Interviewer: A phenylalanine on a strand marks this site on the target, a VOC family protein from Amycolatopsis.

The target sequence is MARLRDVVFDCRHPASLARFRAAALDGYEVAPYDEEELDRLRSLGFSGPEDDPSVLVEAASGPRLFFNQDLTGDSVERLVALGARVLADPEGNEFCLVIP

The starting nanobody is QVQLVESGGGSVQAGGSLRLSCAASGTISSINIYGWFRQAPGKEREGVAALFTGNGITYYADSVKGRFTVSLDNAKNTVYLQMNSLKPEDTALYYCAAMLIYTTRVTSPEFYDYWGQGTQVTVSA

How do they meet?

Designer: The binder's CDR3 loop covers that residue, target Phe66, while CDR1 and CDR2 meet helices. All structures and binding changes here are computed predictions, not measurements. Numbering runs sequentially along each chain, with no antibody scheme.

Interviewer: What does L100R do in CDR3?

Designer: Predicted affinity rises, making this candidate the current lead. Arginine keeps leucine's contact with target Leu82 and adds a hydrogen bond to the target's Ile99 backbone, which may outweigh repulsion from nearby target Arg5.

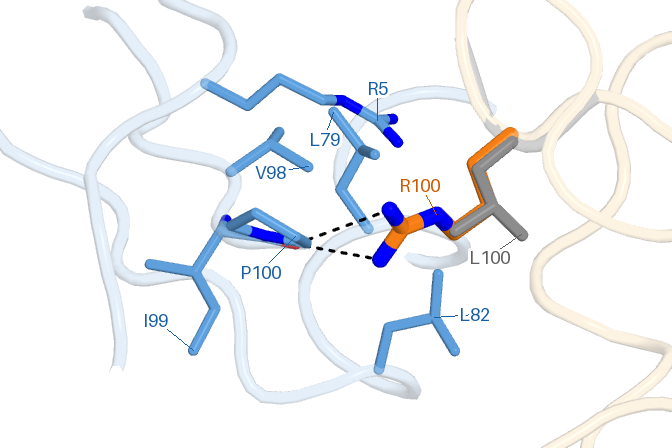
L100R beside target Arg5, Leu82 and Ile99, with the old side chain gray, the new one orange and target residues blue. The close-ups each come from a single predicted structure, whose polar contacts are dashed; the text goes by what most predictions agree on, which may be fewer bonds.

Interviewer: And I57V in CDR2?

Designer: Predicted binding is essentially unchanged, so the lead stays. Either side chain only grazes target Leu44.

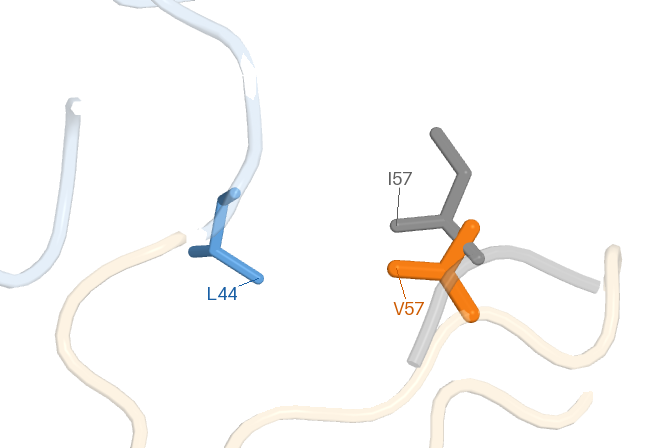
I57V beside target Leu44.

Interviewer: What about S30D in CDR1 with F52W in CDR2?

Designer: Computed binding goes down, and both are dropped. Aspartate loses serine's contact with target Leu82, while tryptophan rests on target Leu44 as phenylalanine does. Binder Arg100 also lets go of target Leu82 and Ile99, and binder Tyr59 of target Ser43. A charge may suit the leucine surface poorly, but neither mutation is tested alone.

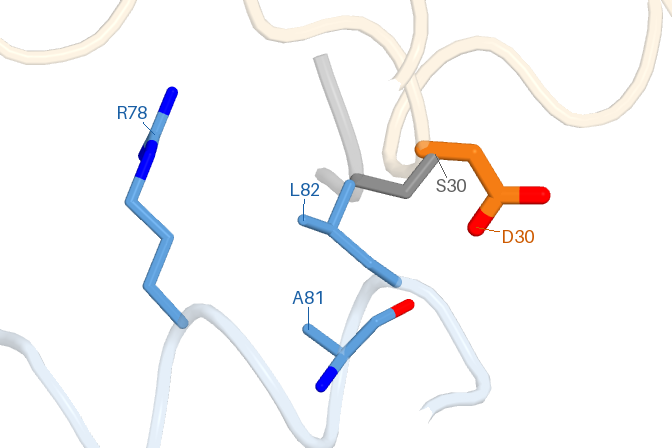
S30D near target Arg78, Ala81 and Leu82.

Interviewer: How does T53Y in CDR2 fare with T107E in CDR3?

Designer: Predicted affinity falls, leaving the lead in place. Position 53 skims target Arg78 either way. Binder Thr107 touches and hydrogen-bonds to target Arg40, whereas glutamate loses this and sits near target Glu36 and Glu37. Binder Arg105 also loses its bond to the target's Ala31 backbone. Repulsion between acids plausibly contributes.

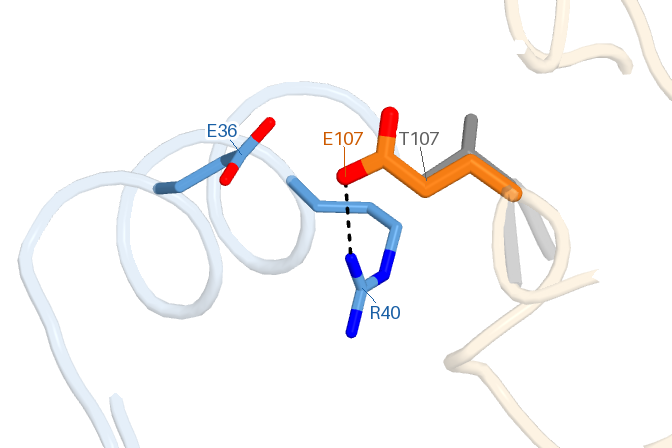
T107E with target Glu36 and Arg40.

Interviewer: What happens with I101E in CDR3?

Designer: Computed binding goes down sharply, so isoleucine stays. It nestles against target Asp6, Phe66 and Val98, and with glutamate the binder cannot be placed reliably. The likely cost is burying a negative charge among hydrophobic side chains, next to another acid.

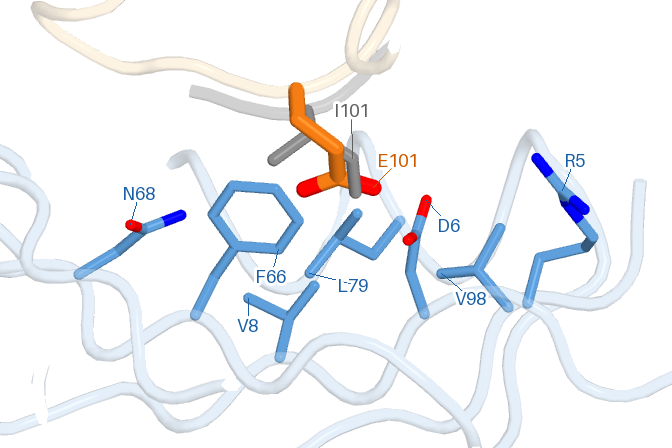
I101E among target Asp6, Val8, Phe66 and Val98.

Interviewer: And T27G in CDR1 with T58G in CDR2?

Designer: Predicted affinity holds about level, and neither is kept. The threonines only brush target Leu82 and Leu44, respectively, so the glycines give up little contact.

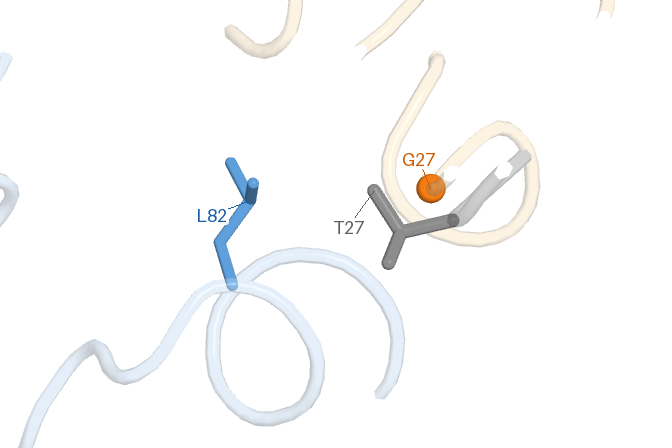
T27G near target Leu82.

Interviewer: What about T27G alone?

Designer: Predicted binding is again much the same, and the lead stands. Threonine's faint touch on target Leu82 disappears and seems dispensable.

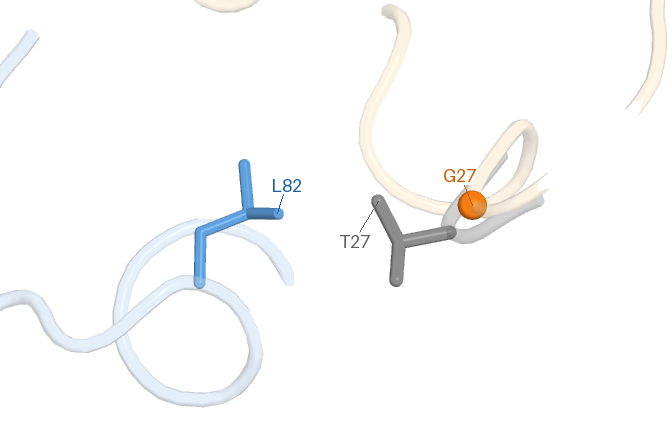
T27G with target Leu82.

Interviewer: How about Y102W with V106T, both in CDR3?

Designer: Predicted binding is reduced, so the pair is discarded. Binder Tyr102 lies against target Pro53, Ser54 and Leu71, with backbone hydrogen bonds to Ser54 and Asn68, while binder Val106 hardly reaches target Arg40. Tryptophan may be too bulky here, but the candidate's placement is uncertain and either mutation could be responsible.

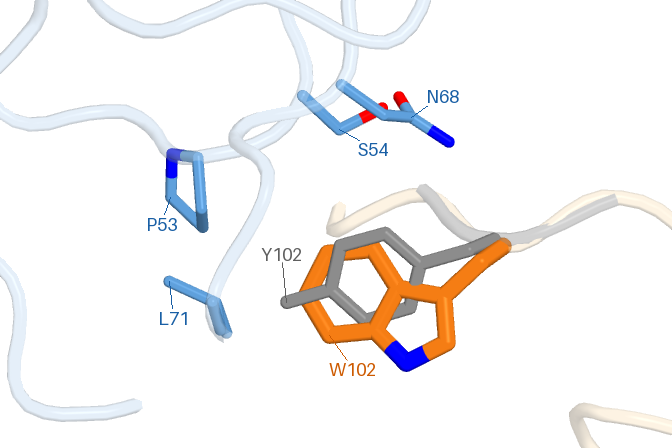
Y102W beside target Pro53, Ser54, Asn68 and Leu71.

Interviewer: What does R105N do in that loop?

Designer: Predicted affinity falls, and arginine is retained. It forms a salt bridge with target Glu37 and hydrogen bonds to the target backbone at Ala31 and Pro32. Short, neutral asparagine probably cannot replace these, though no dependable structure shows what it does.

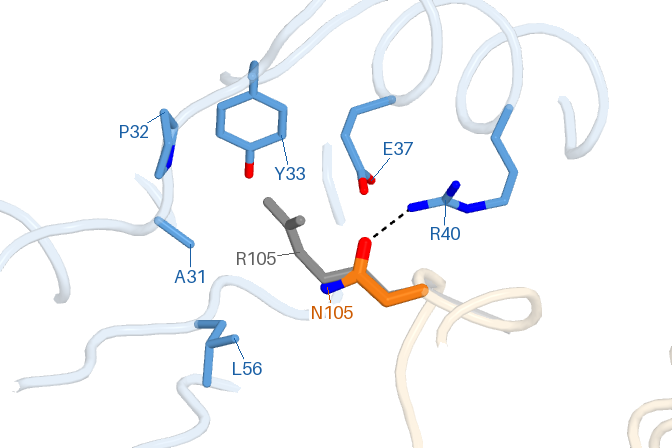
R105N near target Ala31, Pro32 and Glu37.

Interviewer: And I28T in CDR1 with Y102P?

Designer: Computed binding goes down, and neither carries forward. Binder Ile28 has no stable target contact, whereas Tyr102 uses both ring and backbone. Proline removes the aromatic ring and the backbone amide hydrogen, so it could disturb both. That remains an inference, given paired mutations and an unresolved binding position.

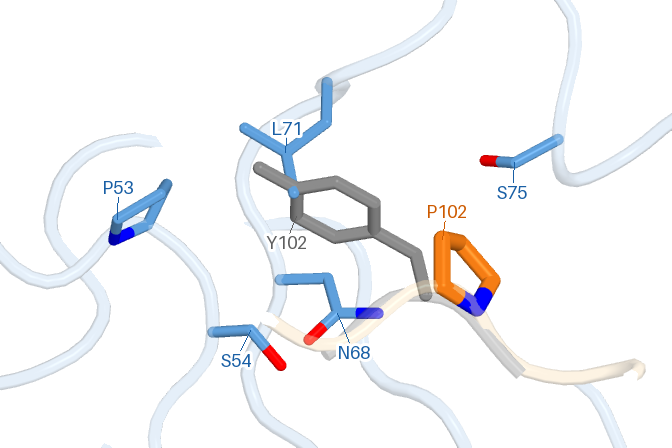
Y102P with target Pro53, Ser54, Asn68 and Leu71.

Interviewer: What comes of T27Y with S29E in CDR1?

Designer: Computed binding hardly moves, so the lead remains. Tyrosine, like threonine, just skims target Leu82. Serine lightly touches target Arg78 and Ala81, and glutamate makes a backbone hydrogen bond to Arg78 without evident benefit to the pair.

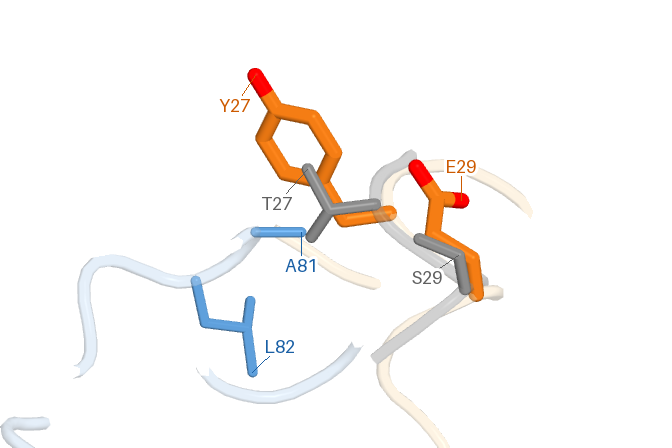
S29E and T27Y near target Ala81 and Leu82.

Interviewer: And S29Y together with D113W in CDR3?

Designer: Predicted binding is reduced, and both are set aside. Binder Ser29 makes only glancing contacts, but binder Asp113 forms a salt bridge with target Arg5 that tryptophan cannot supply. That loss is a reasonable suspect, although the new complex is too uncertain to tell.

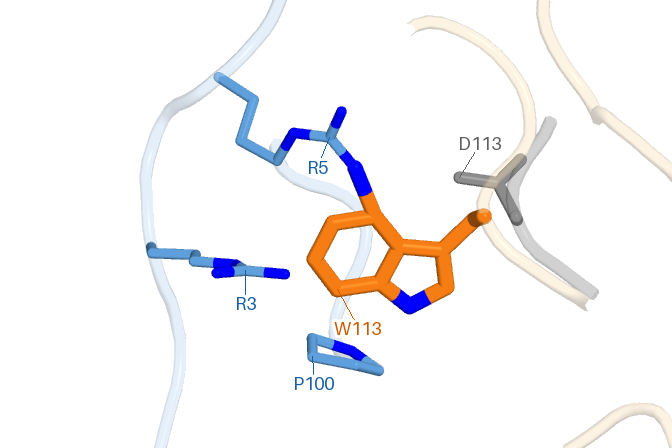
D113W beside target Arg3, Arg5 and Pro100.

Interviewer: How does T27V fare?

Designer: Predicted affinity stays about the same, and threonine remains. Valine sits more fully against target Leu82, yet the added hydrophobic contact brings no clear gain.

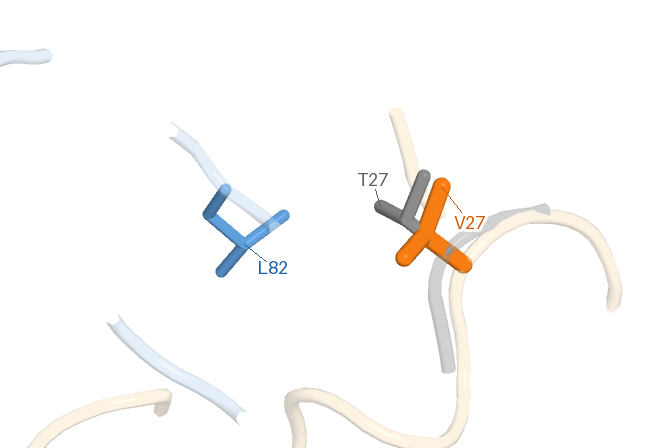
T27V beside target Leu82.

Interviewer: What about F111L in CDR3?

Designer: Computed binding goes up, and this becomes the current lead, alongside L100R. Phenylalanine contacts target Leu56, Arg64 and Phe66, and leucine keeps the latter two. Binder Thr104 gains packing against target Asp52, and binder Arg105 against target Ala31, while binder Phe52 loses target Leu44. Perhaps the smaller side chain lets the loop settle differently.

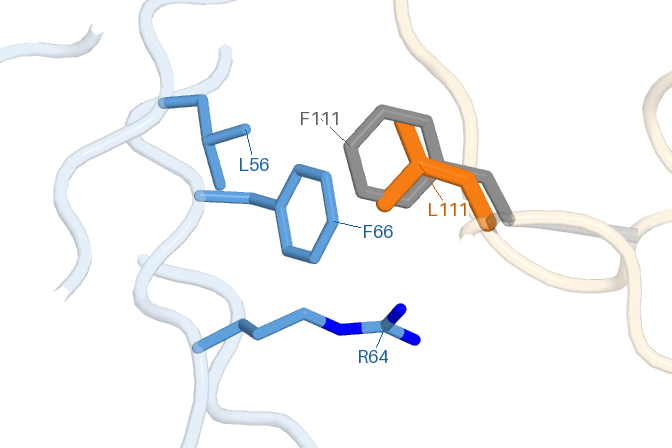
F111L among target Leu56, Arg64 and Phe66.

Interviewer: And M99A with S108R, also in CDR3?

Designer: Predicted affinity rises greatly, and both join the current lead. Position 99 has no lasting target contact before or after. Neither does binder Ser108, but arginine there reaches target Glu58 to form a salt bridge. Binder Phe52 regains target Leu44 as binder Tyr59 leaves it. Binder Arg100 loses its bond to target Ile99, and binder Arg105 its contact with target Leu56. The new charge pair is an appealing explanation, but an indirect effect of alanine cannot be excluded.

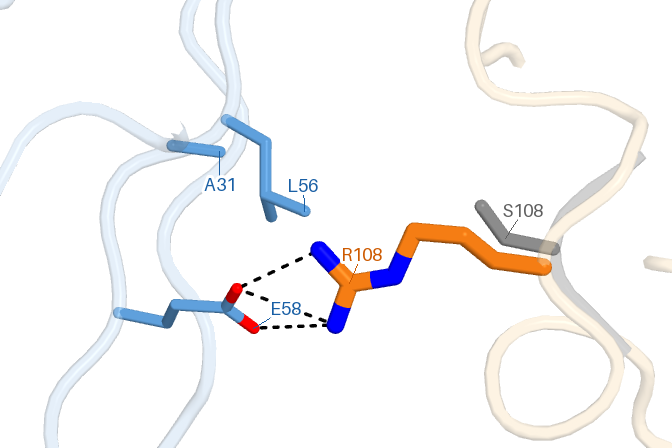
S108R near target Ala31, Leu56 and Glu58.

Interviewer: What does T103L with L111F do in that loop?

Designer: Predicted binding is greatly reduced, so neither is adopted. In the lead, binder Thr103 rests on target Phe66 and binder Leu111 on target Arg64. Enlarging both may crowd the loop against these strand residues, but no trustworthy arrangement emerges and their effects cannot be separated.

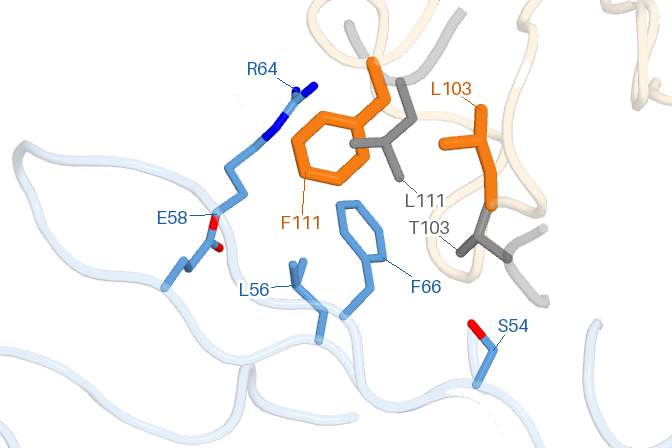
L111F and T103L with target Leu56, Arg64 and Phe66.

Interviewer: Which candidate is best overall?

Designer: The one carrying M99A, L100R, S108R and F111L. Its predicted binding is far better than the starting design's, and its interface is modelled with confidence.

Its sequence is QVQLVESGGGSVQAGGSLRLSCAASGTISSINIYGWFRQAPGKEREGVAALFTGNGITYYADSVKGRFTVSLDNAKNTVYLQMNSLKPEDTALYYCAAARIYTTRVTRPELYDYWGQGTQVTVSA

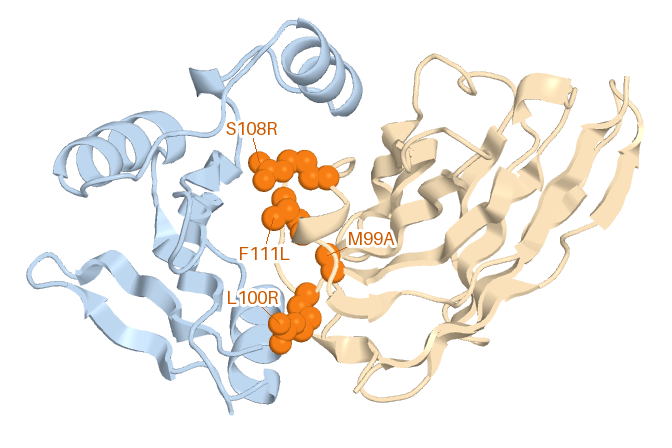
The whole final complex, with the target pale blue, the binder pale orange and side chains that differ from the start as orange spheres.

Interviewer: What does this target want from a binder?

Designer: The predictions favor an interface carried by CDR3. At its center, hydrophobic Ile101 and small Thr103 meet target Phe66, Tyr102 lies along target Pro53 and Ser54, and Thr104 hydrogen-bonds to target Asp52. Leucine is preferred to phenylalanine at binder position 111, and arginine to leucine at 100. Around these, they favor complementary charges: binder Arg105 with target Glu37, binder Asp113 with target Arg5, and binder Arg108, accompanied by Ala99, with target Glu58.

They disfavor an acid at binder position 101 and asparagine at 105. Paired mutations also suggest avoiding acids at 30 and 107, tryptophan or proline at 102, and extra bulk at 103, 111 and 113. The substitutions at peripheral positions 27, 57 and 58 leave predicted binding about where it is.